# Swaps in a minibinder against an archaeal YkgJ family protein

The target is a YkgJ family cysteine cluster protein from Archaea.

Target sequence: MILTFDDILRISSLGYDPNDFVIIDEYPRLRNVNGHCVFLDESTNSCLIYEHRPIGCKLYPLIYDPEKNTIKLDDFCPKRNEIPEEEIKRLKRVMVRLLRNIGIL

Starting binder sequence: QPFYSMSEKEMYEEFRRRMKELYEESGGKMTPQEAFLIIFKEAYREYQEALASGGSEAAEEAIAAFESRQNTERNILNQ

Here is the predicted structure of the unmutated complex.
Amino acid sequence: MILTFDDILRISSLGYDPNDFVIIDEYPRLRNVNGHCVFLDESTNSCLIYEHRPIGCKLYPLIYDPEKNTIKLDDFCPKRNEIPEEEIKRLKRVMVRLLRNIGIL
Amino acid sequence: QPFYSMSEKEMYEEFRRRMKELYEESGGKMTPQEAFLIIFKEAYREYQEALASGGSEAAEEAIAAFESRQNTERNILNQ
Repeated sequence: MILTFDDILRISSLGYDPNDFVIIDEYPRLRNVNGHCVFLDESTNSCLIYEHRPIGCKLYPLIYDPEKNTIKLDDFCPKRNEIPEEEIKRLKRVMVRLLRNIGIL
Repeated sequence: QPFYSMSEKEMYEEFRRRMKELYEESGGKMTPQEAFLIIFKEAYREYQEALASGGSEAAEEAIAAFESRQNTERNILNQ
């Protein structure tokens, strides 16, 4: 999950240490633990920071595949086919802008 | 120029520039994660100091621009 610096500043302001939720390769990404988001509350199956979640989480089920350099719907989302096309189009505009800002596009 | 005063594109360009500097200064030993933490801690401190000072017209404009970028992001997602 891509992180913007605005995301990192916002989440850090909640009291989280960036080293605990950020991983860096060519750009900042959300850290995973045991195959799921570091902010997953396993007891409720919900996000600990839902109201402050990264922009990449707000775009889900739309995701970026860095291996193919493509934007796609996550095959693991069982409800991906229930998303209206206009919503997918809107989410895609945001994803393209995000990828351009980080220099992928 | 503080990170909070830059556009998002400028922030990523400056981030990459500082990452390269830290990598070279370390003789090629510093990991991307280590370099990020150094850069981000400096940027976060600058942002917090600007909020606390409150008095600079330039700092106020930069903070307002930062907040405006966050609002634009939310507006796009909510349309």

All structures and effects on binding here are computed predictions, not measurements.

## Q70Y/Q79D

Q70Y/Q79D leaves the binder neither more nor less potent in predicted binding. On binder helix 3, Q70 rests against target D6, whereas tyrosine lies against target R10 and hydrogen bonds to K58. The binder's last residue only grazes target R90, as either glutamine or aspartate. The new contacts bring no net benefit, so the starting design remains the parent, the design on which further swaps are made.

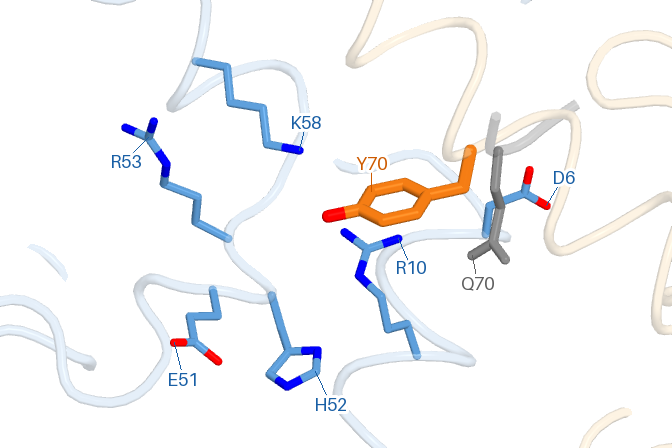
Q70Y near target D6, R10 and K58, with the old side chain gray, the new one orange and target residues blue. These views use one predicted model apiece and draw its polar contacts as dashes; some don't hold up in repeat predictions, and the text doesn't count them.

## F15D

With F15D in place, the binder is expected to bind worse. F15, on helix 1, only brushes target F5 and I24, and the aspartate candidate cannot be placed reliably. My inference is that a charge is unwelcome beside these hydrophobic residues, or that the ring supports the binder's own fold. F15 stays.

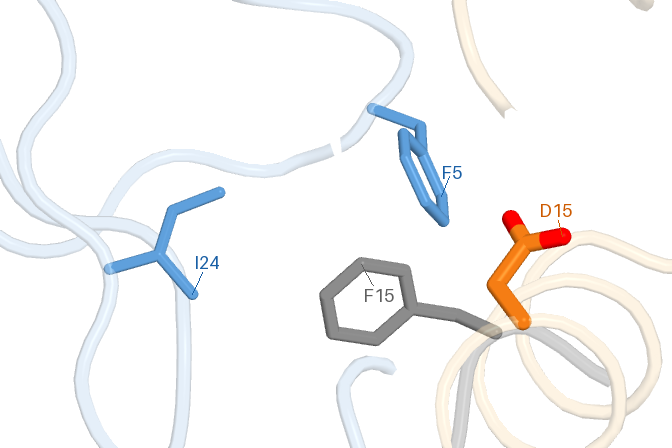
F15D beside target F5 and I24.

## L77Q

For L77Q, modelled target engagement is comparable to the parent's. Near the end of helix 3, L77 nestles against target I55, K58 and V94, with a backbone hydrogen bond to R90. Glutamine merely skims target K58 and R90, while binder Q70 gains a hydrogen bond to target R10. Either that compensates or the leucine's packing matters little. The swap is not kept.

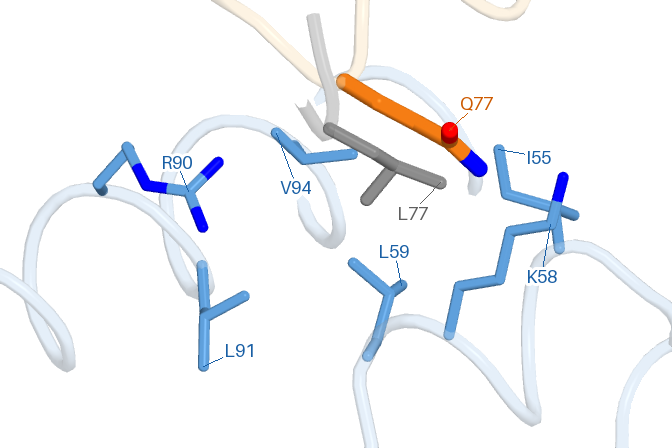
L77Q among target I55, K58, R90 and V94.

## L77H

L77H makes no real difference to predicted potency. The histidine candidate has no dependable pose, so I can't say what replaces the leucine's contacts. Together with the glutamine result, this suggests a fairly tolerant position. The parent keeps L77.

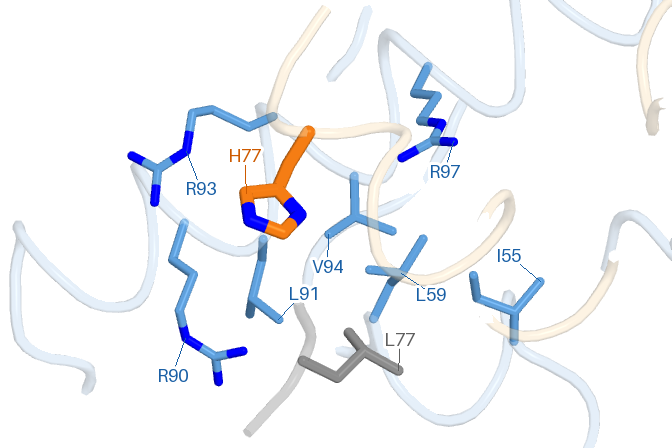
L77H laid onto the earlier design's pose, near target I55, R90 and V94.

## Y44T

With Y44T, the binder is predicted to bind about the same. Y44, on helix 2, leans on target S12, while the smaller threonine hardly reaches target L9. The ring's contact appears dispensable, and the parent is unchanged.

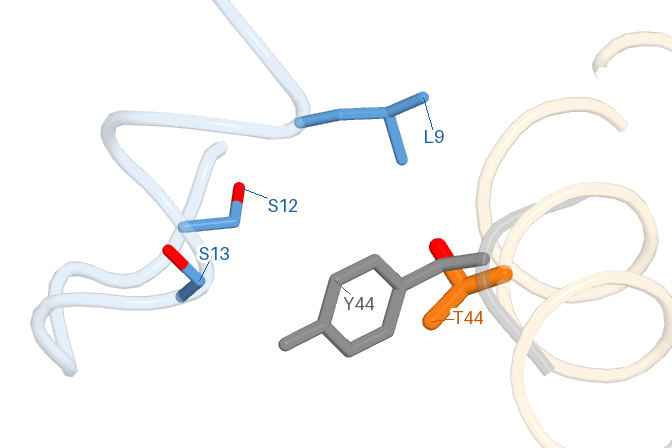
Y44T with target L9, S12 and S13.

## Y47H

The computed effect of Y47H on target engagement is a large improvement. Y47, on helix 2, has no consistent target contact, and histidine only grazes target L9, so the local contacts don't explain the gain.

Elsewhere, binder E8 gains packing against target F5 and hydrogen bonds to the backbone of F5 and D6. Binder E8 and Y12 both leave target N101, and binder R16 loses its hydrogen bond to the backbone of target I102. The swap may act indirectly, by changing how helix 1 sits. This candidate becomes the parent.

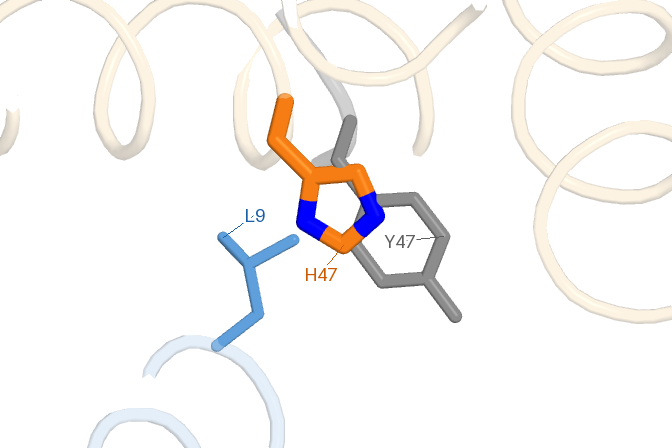
Y47H beside target L9.

## R69W/E73F

R69W/E73F renders the binder far less potent in the prediction. In the parent, both helix 3 residues form salt bridges: R69 with target D6, and E73 with target K58. E73 also touches target I55 and sits near the like charge of D7.

The candidate has no trustworthy pose, but neither aromatic side chain can form a salt bridge. Lost charge pairing and added bulk are plausible causes, though neither swap can be blamed alone. Both are dropped.

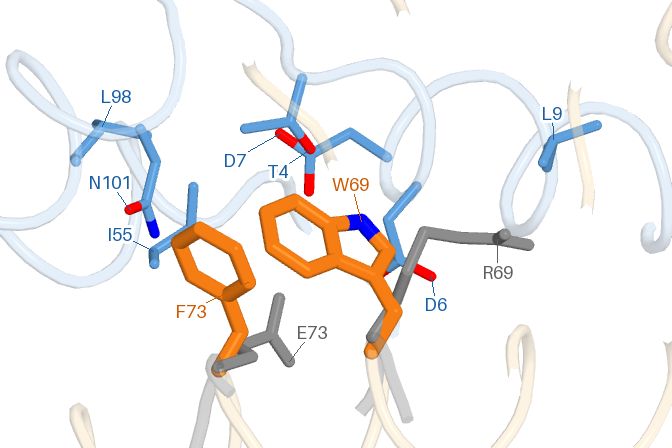
R69W/E73F near target D6, D7 and I55.

## F40Y/F66Y

With F40Y/F66Y in place, the binder is expected to bind better. On helix 2, F40 sits against target I8, L9, S12 and P18. Tyrosine keeps all but L9 and adds a hydrogen bond to target S12, so a ring with a hydroxyl seems to suit this partly polar patch. On helix 3, Y66 settles against target D6, which F66 only brushed.

Binder Y4 also joins in, contacting target F5 and L9 and hydrogen bonding to the F5 backbone. The credit can't be divided between the swaps, and both carry forward.

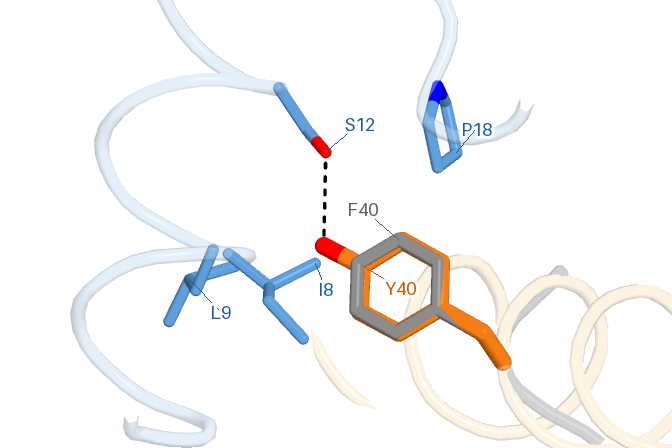
F40Y among target I8, L9, S12 and P18.

## Y12L

For Y12L, predicted engagement improves on the parent's. On helix 1, Y12 contacts target Y27 and I102, whereas leucine contacts target F5, Y27 and G103. Binder M19 also reaches target I24, and binder Q79 reaches target V94. A smaller hydrophobic side chain may let the surfaces fit together more closely. L12 joins the parent.

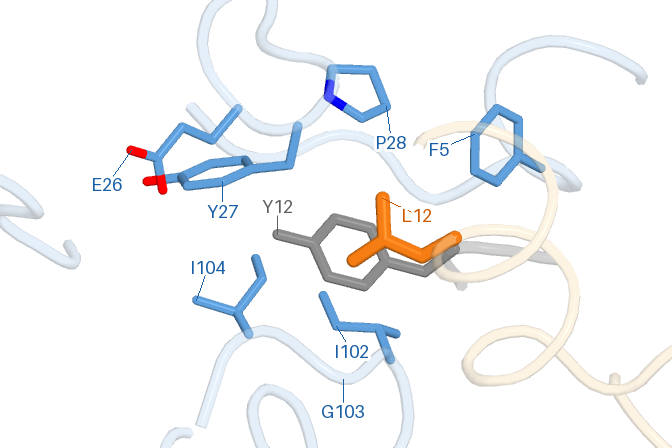
Y12L with target F5, Y27, I102 and G103.

## E73D

E73D makes the binder much less potent in modelled binding. Aspartate keeps the contact with target I55, is no longer close to target D7, and gains a salt bridge to target R97. That looks favorable, so the local contacts don't account for the drop.

Binder Y4, however, loses its hold on target F5 and L9. Perhaps the shorter side chain shifts the binder at a cost that new packing elsewhere cannot repay. E73 stays.

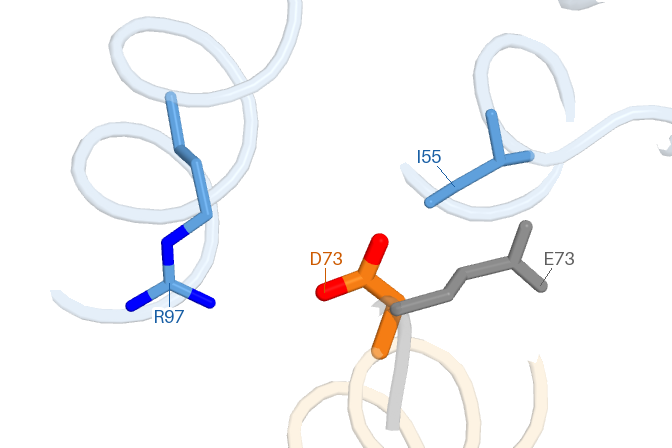
E73D with target I55 and R97.

## L37K/I76A

With L37K/I76A, the binder is predicted to bind far worse. In the parent, L37 on helix 2 touches target N19, and I76 on helix 3 lies against target R97, L98 and N101. The candidate's placement is too uncertain to read contacts from. Alanine probably sacrifices packing, and lysine adds a charge that may fit poorly, but their effects can't be separated. Neither is kept.

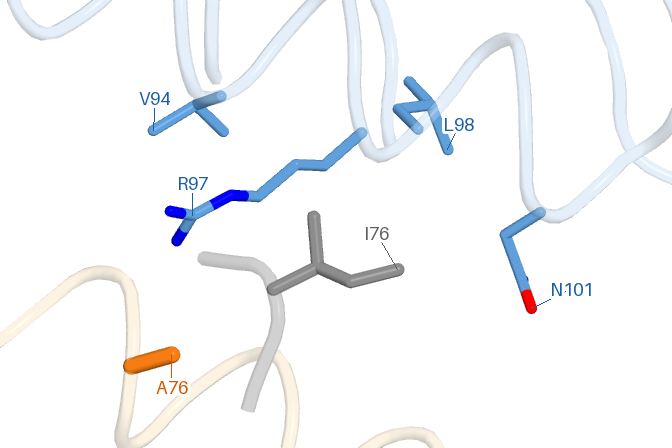
I76A laid onto the earlier design's pose, near target R97, L98 and N101.

## F36W/Y40I

The modelled effect of F36W/Y40I is a large reduction in engagement. On helix 2, F36 covers target I8, P18, V22 and I24, and tryptophan retains all but I8. Isoleucine at binder position 40 touches target F5, I8 and P18, but cannot make the tyrosine's hydrogen bonds to target S12 and the I8 backbone.

Binder F3 and Y4 also come away from target F5. Either swap could be disturbing the fit, and the parent keeps both of its rings.

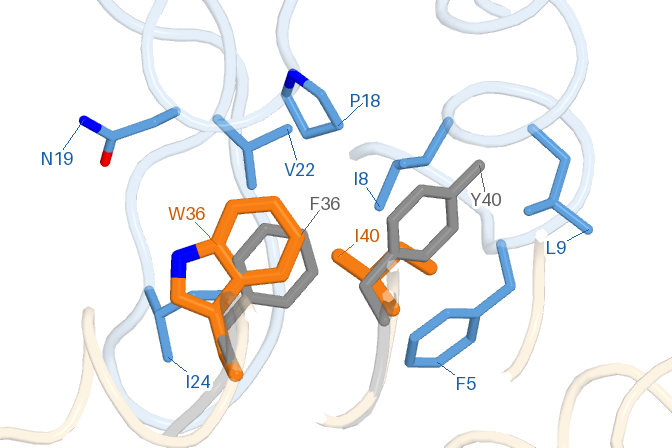
F36W/Y40I among target F5, I8, P18, V22 and I24.

## Y44L/T72H

Y44L/T72H leaves predicted potency about where it was. Binder Y44 now rests on target L9, which leucine only skims. Position 72, on helix 3, grazes target N101 with either side chain. Binder L77 gains contact with target K58, while binder Y40 loses its packing against target S12. Position 44 again looks permissive, and the parent stands.

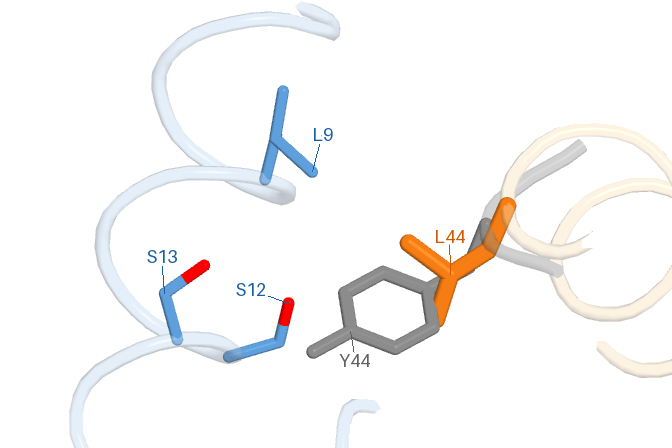
Y44L near target L9, S12 and S13.

## K9R

With K9R in place, binding is expected to be much the same. K9, on helix 1, touches target G103 and makes a backbone-to-backbone hydrogen bond with target N101. Arginine preserves both and adds a hydrogen bond to the backbone of target R100. That addition apparently buys little, and K9 stays.

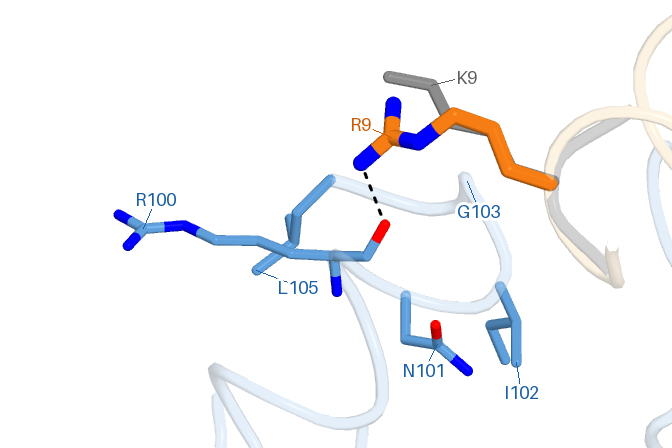
K9R with target R100, N101 and G103.

## E8L

For E8L, computed engagement is reduced relative to the parent. Although E8 on helix 1 sits near the negative charge of target D6, it hydrogen bonds to the backbone of target F5 and D6 and contacts T4, F5 and I102. Leucine retains only target T4 and I102, and binder Y4 loses its contacts with target F5 and L9. The hydrogen bonds seem to be worth more than relief from charge repulsion, so E8 remains.

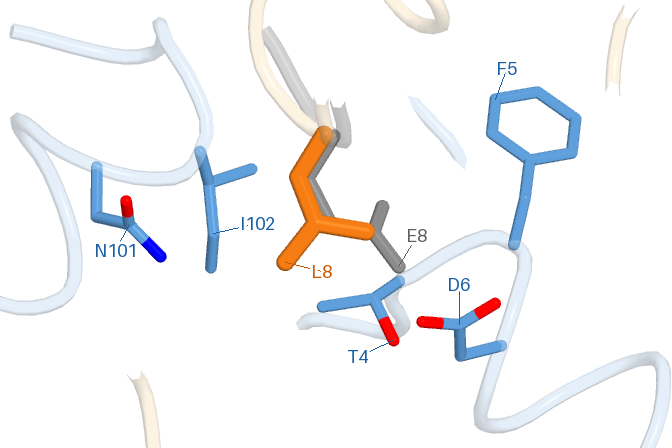
E8L beside target T4, F5, D6 and I102.

## I76W

I76W renders the binder neither stronger nor weaker in predicted binding. Tryptophan keeps the isoleucine's contacts with target R97, L98 and N101 and extends to I55 and V94. Other contacts come and go, and the losses include binder L12 with target G103, binder M19 with target I24, and binder Q79 with target V94. Gains and losses may cancel, and the swap is not adopted.

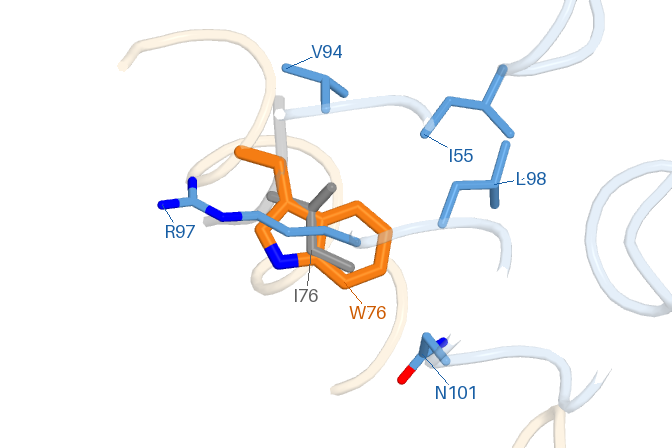
I76W among target I55, V94, R97, L98 and N101.

## Y12L/F40Y/Y47H/F66Y

The best design overall carries Y12L/F40Y/Y47H/F66Y. It is predicted to bind far better than the start, and its interface is modelled with confidence.

Final binder sequence: QPFYSMSEKEMLEEFRRRMKELYEESGGKMTPQEAFLIIYKEAYREHQEALASGGSEAAEEAIAAYESRQNTERNILNQ

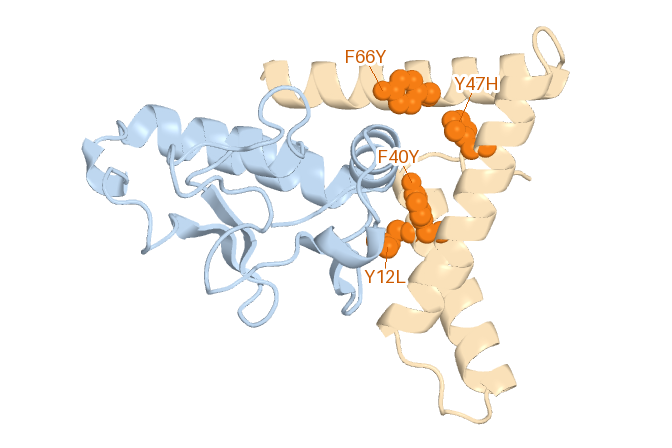
The whole final complex, with the target pale blue, the binder pale orange and side chains that differ from the start as orange spheres.

## What this target wants from a binder

The predictions favor hydrophobic cover for target F5, supplied by binder F3, Y4, M11, L12 and F15, with leucine preferred over tyrosine at 12. Beside that cluster, binder position 8 does better with glutamate, which hydrogen bonds to the target backbone, than with leucine. Binder Y4 is worth watching, since several candidates with weaker predicted binding lose its contacts.

On helix 2, the favored arrangement has F36 over target I8, P18, V22 and I24, and Y40 hydrogen bonding to target S12. Histidine at binder position 47, beside target L9, is strongly preferred over tyrosine, possibly for indirect reasons. On helix 3, the predictions favor Y66 and a positive R69 against target D6, glutamate at 73 against target I55, and a substantial hydrophobic side chain at 76 by target L98. The evidence for binder positions 36, 40, 66 and 69, and against alanine at 76, comes only from paired swaps.

The changes to avoid in the binder, as modelled, are aspartate at 15 or 73, leucine at 8, and the pairs R69W/E73F, L37K/I76A and F36W/Y40I. Binder positions 44 and 77 tolerate the swaps tried, and extra contacts at 9 or 76 bring no predicted gain.